# Antibody substitutions against a DUF952 protein

The target is a DUF952 domain-containing protein from Alphaproteobacteria.

Target sequence: MAHIFKLLRAVEWAAFEASGEFAGSPDDLRDGYIHMSTADQVEGTFVKYFAGEAGVVRVALDPQALGEALRWEPSRGGALFPHLYRALRLDEVVAATPL

Starting antibody Fv, numbered sequentially along each chain: VH: EVQLVESGGGLVQPGGSLRLSCAASGFTVKKFLMNWVRQAPGKGLEWVGEIFRGDLSGTTHYAESVKGRFTISRDDSKNSLYLQMNSLKTEDTAVYYCARSHEYIRGEDDEDEPRFPWGQGTTVTVSS VL: DIVMTQTPLSLSVTPGQPASISCKSSQSLLGWEDFWSLNWVLQKPGQSPQRLIYEADFRASGVPDRFSGSGSGTDFTLKISRVEAEDVGVYYCMQDRRRLTFGQGTKLEIK

Folding the sequences together gives this model.
């Protein structure tokens, strides 16, 4: 199965590792779900929202393992993006890659 | 039908306190980012503060003009939002509205259109 | 904080004529997944604010199609193709990218 991804700032990844849970970045908390990206989307996400940031970590996830709280919802352009309607747990992380 | 009803406004002297209430129906308050917004007589709209979803963080933020004096809270059992206002100043005289976040919340309702419901407002007058 | 600047602050319009209101933000209002975090609200005399336009150019339910929004980045416009007497009130642009901030308002009157 193709992985989906969440980009975390360095301090967010450190906090996630320490607590075992990630409730969302500030924008996720404002929007009410965790914004995620497919492989085809993740570079666009980085360029749009993380440009110039050091220490960003790309977290890989298995969409099947996330269950019913994962929903695929349209962007303004119509492409579907994965949204997680709960906190992410550390044991759901498949891989974490510093960028 | 989504409704927000504010109450608790009134006349108070400078330095006094009031607690405003916002009763919600048609949606579950703790699942949304909620705001207080005010409008002084003859003036435009001004953001007062926010409280994030209670099932994620419940974090609050405030406009600089009220920080340290106002506190937003939520009572999930009453599906209600509150604004505790302390050390009131004449500049706090306004109609106070509670408002739900404009963002798409796709969870329980699966709605295609974002909503931004506003209450009817409750008037606070701070005067000696 | 994101500063919102509206022009004009006042309009006096003959019924049937068009109206246009500009809103500029101090920062890009690009939200996640290419949505624009820009809204237009109308406050009719004696009423609470009500939403007209969300995400820059989507009309809220029940809003007549003579209202249209456009724009991107930091520059947004509300147009009324033919002003009617019921359109009287104060129009605000509002951003919800970070907290809420409002333009100063544009008072629309019929002459």

All structures and effects on binding described here are computed predictions, not measurements.

## Trial 1

Q: Light-chain Glu33 hydrogen-bonds to the target's His35 and His83, makes backbone hydrogen bonds with Tyr49 and Arg76, and rests against Ser75 and Phe81. What does E33D do?

A: Computed binding drops sharply, and the starting design remains the baseline. The variant cannot be placed reliably on the target. Aspartate keeps the charge but is one methylene shorter, so it probably cannot reach both histidines.

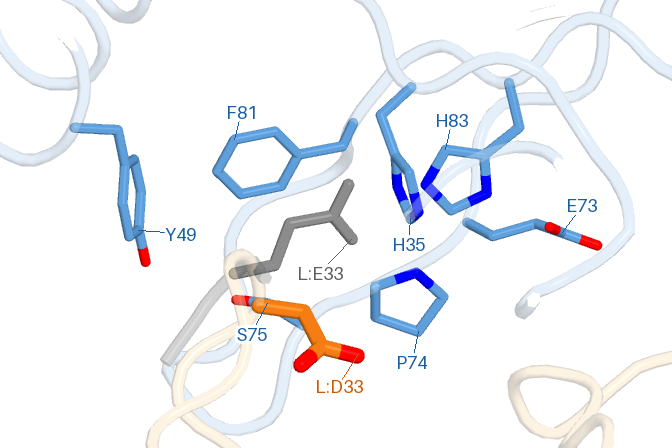
Light-chain E33D, with the old side chain gray, the new one orange and target residues, including His35 and His83, blue. The close-ups each come from a single predicted structure, whose polar contacts are dashed; the text goes by what most predictions agree on, which may be fewer bonds.

## Trial 2

Q: Light-chain Leu30, in CDR-L1, has no consistent contact with the target. How does L30F fare?

A: It comes out behind in the prediction, with no dependable bound arrangement. The contacts do not explain this, though the bulkier ring might disturb the loop that presents light-chain Glu33.

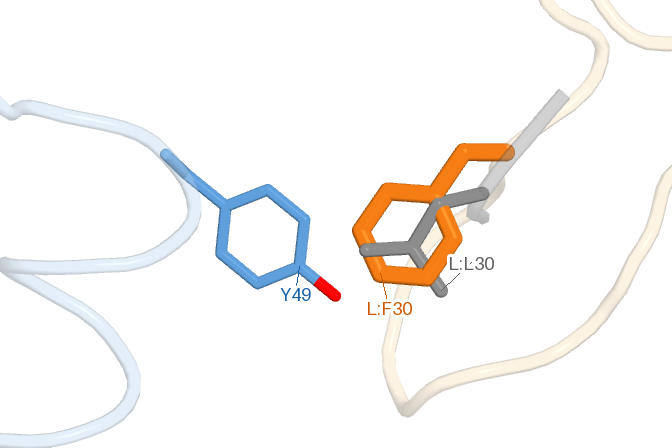
Light-chain L30F beside target Tyr49.

## Trial 3

Q: Light-chain Phe35 lies against target Ser75 and Arg76. What happens when F35R swaps its ring for a positively charged side chain?

A: Computed binding is about level, and the baseline stays. The arginine only grazes target Tyr33 and Arg76, which suggests that the ring's packing is not essential.

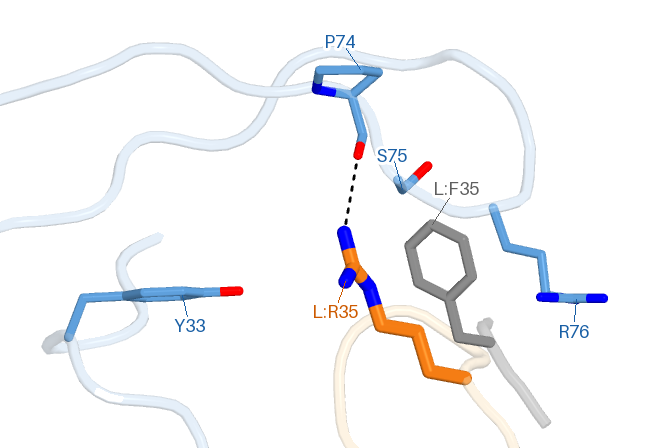
Light-chain F35R with target Tyr33, Ser75 and Arg76.

## Trial 4

Q: Heavy-chain Arg106, in CDR-H3, sits against target Glu73 and has a backbone hydrogen bond with target Tyr85. What is the effect of R106P?

A: The prediction is roughly a tie, so the substitution is not kept. Proline contacts target Glu73 and Pro74 but lacks the Tyr85 bond. New packing elsewhere may compensate: heavy-chain Phe52 meets target Arg30, and heavy-chain Leu56 meets target Arg86.

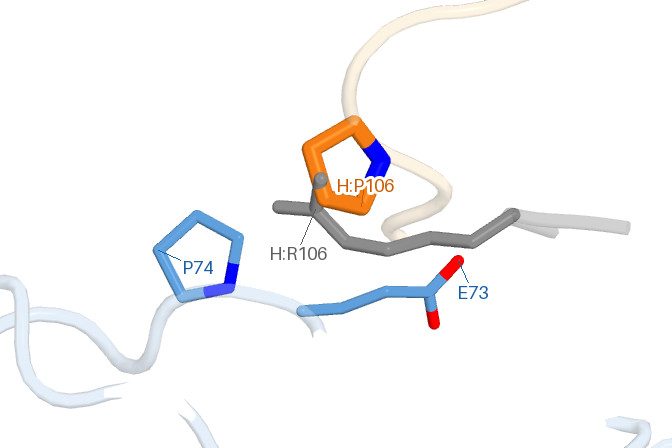
Heavy-chain R106P near target Glu73 and Pro74, with the old binder overlaid on the new pose.

## Trial 5

Q: Heavy-chain Gly107, also in CDR-H3, makes no lasting contact with the target. Does G107N change anything?

A: Computed binding goes up, and this variant becomes the baseline. The asparagine has no steady contact either, but heavy-chain Tyr104 gains a hydrogen bond to the backbone of target Pro74, and heavy-chain Phe52 settles against target Arg30. Replacing a flexible glycine may favor a loop shape that positions its neighbors better.

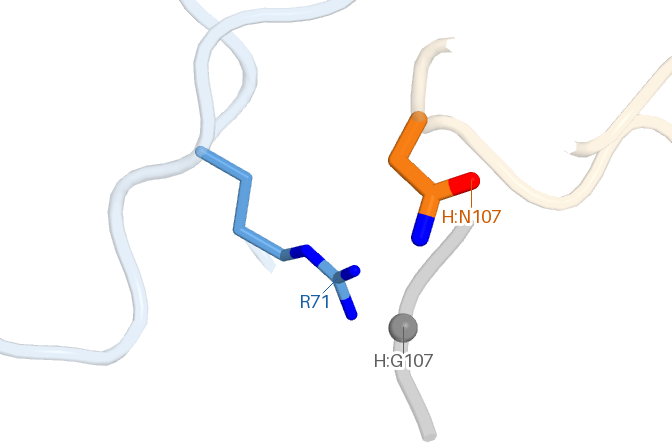
Heavy-chain G107N and target Arg71, with the old binder overlaid on the new pose.

## Trial 6

Q: Light-chain Trp32 spreads across the target's Asp27, His35, Thr45, Tyr49 and Phe50. How does the smaller, polar side chain of W32T compare?

A: It falls far behind in the prediction. Threonine still touches Asp27 and hydrogen-bonds to His35, but loses the rest of that patch. Light-chain Glu33 also loses its hold on target Tyr49 and Ser75, and heavy-chain Tyr104 its bond to target Pro74. A short side chain probably leaves too much of this site unfilled.

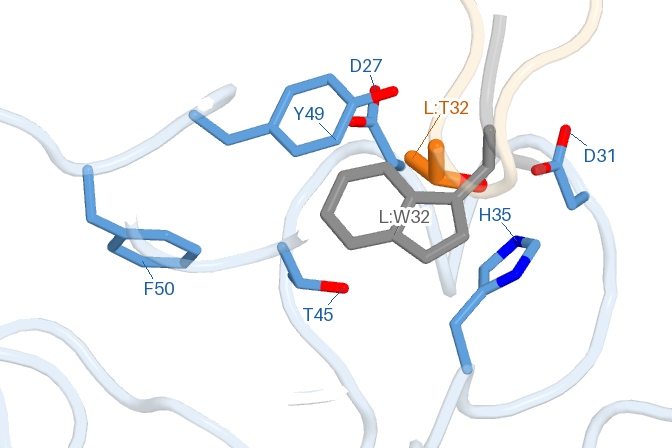
Light-chain W32T among target Asp27, His35, Thr45, Tyr49 and Phe50.

## Trial 7

Q: Light-chain Trp32 covers the patch around target Asp27, and light-chain Arg97 forms a salt bridge with that aspartate. What do W32E and R97K do together?

A: The pair is expected to hurt badly, and no reliable complex emerges. Adding an acid near Asp27 while altering its salt-bridge partner is a plausible cause, but this trial cannot separate the two effects.

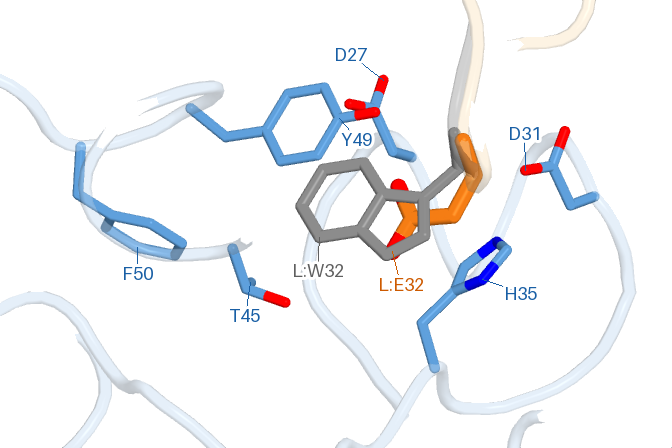
Light-chain W32E near target Asp27, His35 and Tyr49, with the variant overlaid on the earlier design's pose.

## Trial 8

Q: With heavy-chain Asn107 in the baseline, light-chain Glu33 still bridges target His35 and His83. How does E33D fare in this setting?

A: Computed binding again plunges, leaving the antibody's placement uncertain. The change in CDR-H3 apparently cannot make up for the shorter reach in CDR-L1.

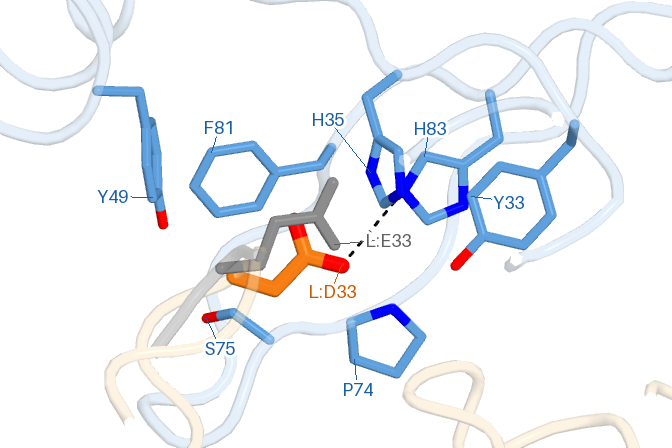
Light-chain E33D with target His35, Tyr49, Phe81 and His83.

## Trial 9

Q: Heavy-chain Arg106 now touches target Glu73 and lies near the like-charged target Arg71, while light-chain Glu33 holds the target histidines. What follows from combining heavy-chain R106P with light-chain E33D?

A: The combination comes out far behind in the prediction, without a trustworthy pose. E33D is the likely cause, since it does similar damage alone, whereas R106P is neutral in the starting design.

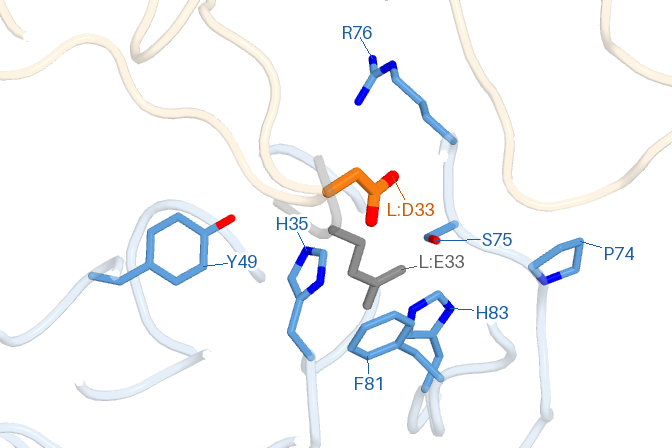
Light-chain E33D in the double variant, with target His35, Arg76 and His83.

## Trial 10

Q: Heavy-chain Leu33, in CDR-H1, leans on target Arg30. What happens when L33E puts an opposite charge there?

A: Computed binding goes down. The glutamate keeps the packing and forms a salt bridge with Arg30, but heavy-chain Glu50 loses its own bridge to that residue, and heavy-chain Tyr104 loses its bond to target Pro74. The two acids probably compete for one arginine, and new light-chain contacts with target Tyr49 do not appear to cover the cost.

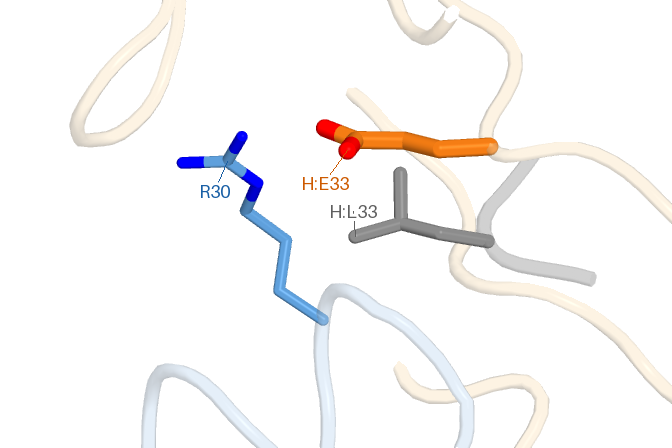
Heavy-chain L33E beside target Arg30.

## Trial 11

Q: Light-chain Trp32 contacts the target's Asp27, His35, Thr45, Tyr49 and Phe50. What does W32E do by itself?

A: It is expected to hurt, though less than when paired with R97K. Glutamate still reaches His35 and Tyr49 and makes a backbone hydrogen bond with Asp27, but its charge sits close to target Asp27 and Asp28. Heavy-chain contacts with target Arg30 and Pro74 are also lost. Repulsion and reduced packing probably both contribute.

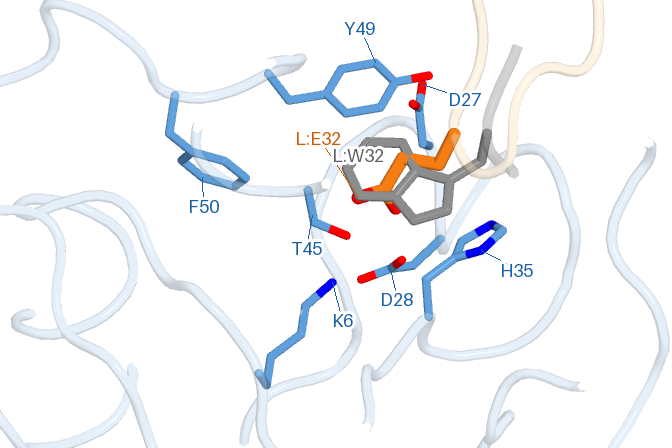
Light-chain W32E with target Asp27, Asp28, His35 and Tyr49.

## Trial 12

Q: Light-chain Phe35 rests on target Ser75 and Arg76. How does F35D, an acid near that arginine, perform?

A: Computed binding falls steeply, and the complex is too uncertain to show new contacts. Since arginine is tolerated here, the position may need a sizable side chain, or may not accept another negative charge beside light-chain Glu33 and Asp34.

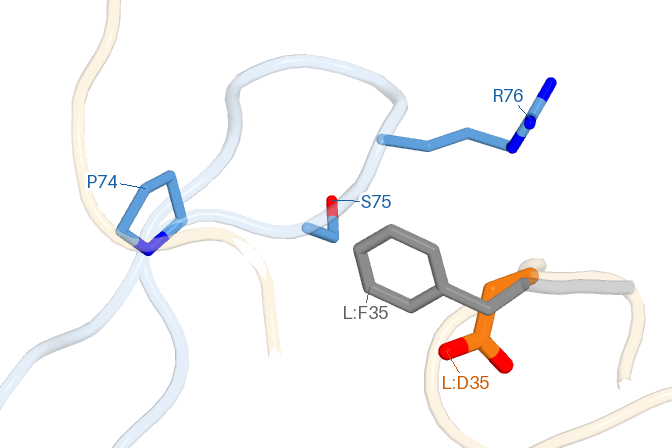
Light-chain F35D with target Pro74, Ser75 and Arg76.

## Trial 13

Q: Light-chain Glu33 combines hydrogen bonds to target His35 and His83 with packing against target Phe81. What does E33M, similar in length but uncharged, do?

A: The prediction puts it far behind, with no settled binding mode. Methionine cannot reproduce the carboxylate's hydrogen bonds. Taken with E33D, this suggests that the site needs both glutamate's reach and its polar tip.

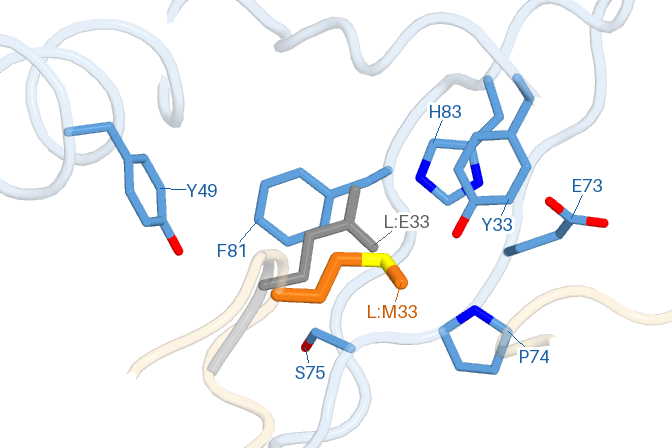
Light-chain E33M with target Tyr49, Ser75, Phe81 and His83.

## Trial 14

Q: Heavy-chain Glu103, in CDR-H3, has no stable target contact, while light-chain Trp32 covers the patch around target Asp27. What comes of heavy-chain E103T with light-chain W32R?

A: The pair comes out ahead in the prediction, and both enter the baseline. Thr103 touches target Asp31. Arg32 keeps the packing against target Asp27, His35 and Tyr49 and adds a salt bridge to Asp27, despite lying near target Lys6. Removing an acid and adding a long basic side chain plausibly suits this acidic stretch of the target, but neither substitution can be credited alone.

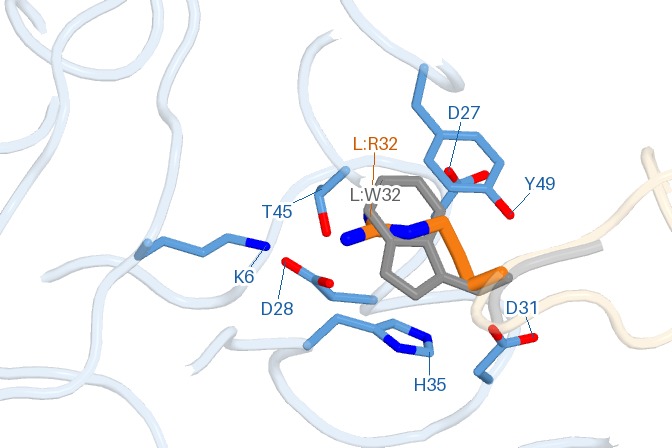
Light-chain W32R with target Lys6, Asp27, His35 and Tyr49.

## Trial 15

Q: Heavy-chain Asn107 brushes target Arg71, and light-chain Arg32 pairs with target Asp27. What is the effect of heavy-chain N107D plus light-chain R32L?

A: Computed binding goes down, so the baseline holds. Asp107 hardly engages Arg71. Leu32 retains the packing and makes a backbone hydrogen bond with Asp27, but the salt bridge is gone. That loss may outweigh new light-chain contacts with target Arg30, His35 and Tyr49, although N107D could also contribute.

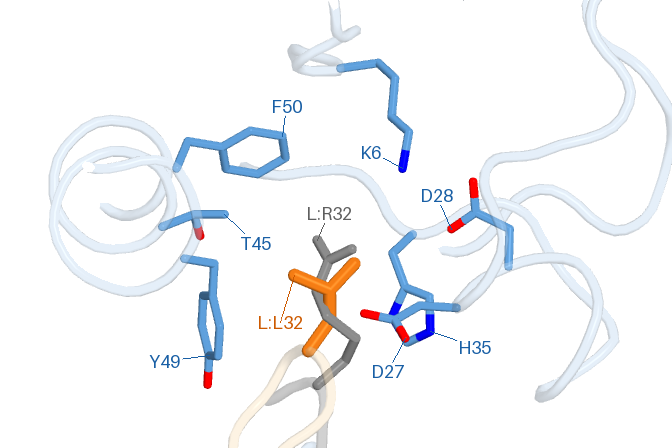
Light-chain R32L with target Asp27, His35 and Tyr49.

## Trial 16

Q: Light-chain Asp96, in CDR-L3, makes only glancing contact with target Arg30. What does D96S do?

A: It is expected to help and is carried forward. Serine's contact is just as faint, so the effect is probably indirect. Light-chain Glu55 gains a salt bridge with target Arg76 and heavy-chain Tyr104 meets target His83, although heavy-chain Arg106 now lies near the like-charged Arg76.

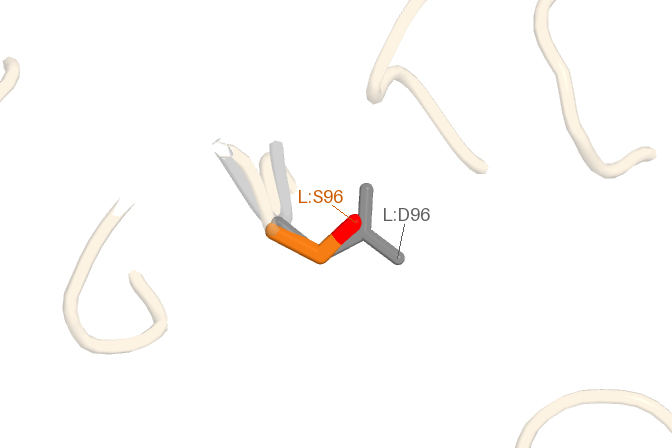
Light-chain D96S, with no target residue close enough to draw.

## What this target wants from a binder

The best design overall carries heavy-chain E103T and G107N with light-chain W32R and D96S. It comes out far ahead of the start in the prediction, with a confidently modelled interface.

Final sequence: VH: EVQLVESGGGLVQPGGSLRLSCAASGFTVKKFLMNWVRQAPGKGLEWVGEIFRGDLSGTTHYAESVKGRFTISRDDSKNSLYLQMNSLKTEDTAVYYCARSHTYIRNEDDEDEPRFPWGQGTTVTVSS VL: DIVMTQTPLSLSVTPGQPASISCKSSQSLLGREDFWSLNWVLQKPGQSPQRLIYEADFRASGVPDRFSGSGSGTDFTLKISRVEAEDVGVYYCMQSRRRLTFGQGTKLEIK

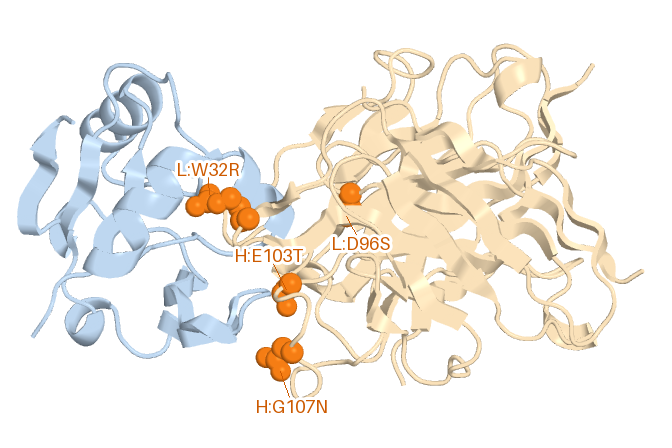
The final complex, with the target pale blue, the binder pale orange and side chains that differ from the start as orange spheres.

The predictions favor an interface anchored by CDR-L1. Light-chain position 33 calls for glutamate to reach target His35 and His83. Light-chain position 32 suits a large side chain spanning target Asp27, His35 and Tyr49, either tryptophan or the best design's arginine, and position 35 accepts phenylalanine or arginine. Salt bridges surround this core: light-chain Asp34 to target Lys48, light-chain Glu55 and Asp57 to target Arg76, and light-chain Arg97 to target Asp27.

On the heavy chain, the predictions favor hydrophobic Leu33 and Phe52 against target Arg30, with Glu50 as its acidic partner, and an aromatic Tyr104 that hydrogen-bonds to the backbone of target Pro74. Neutral polar residues at heavy-chain 107 and light-chain 96 appear to help indirectly.

The predictions disfavor shortening light-chain Glu33 or making it nonpolar, placing threonine or glutamate at light-chain 32, and putting phenylalanine at light-chain 30. They also disfavor acids at light-chain 35 and heavy-chain 33, even though each has a target arginine nearby.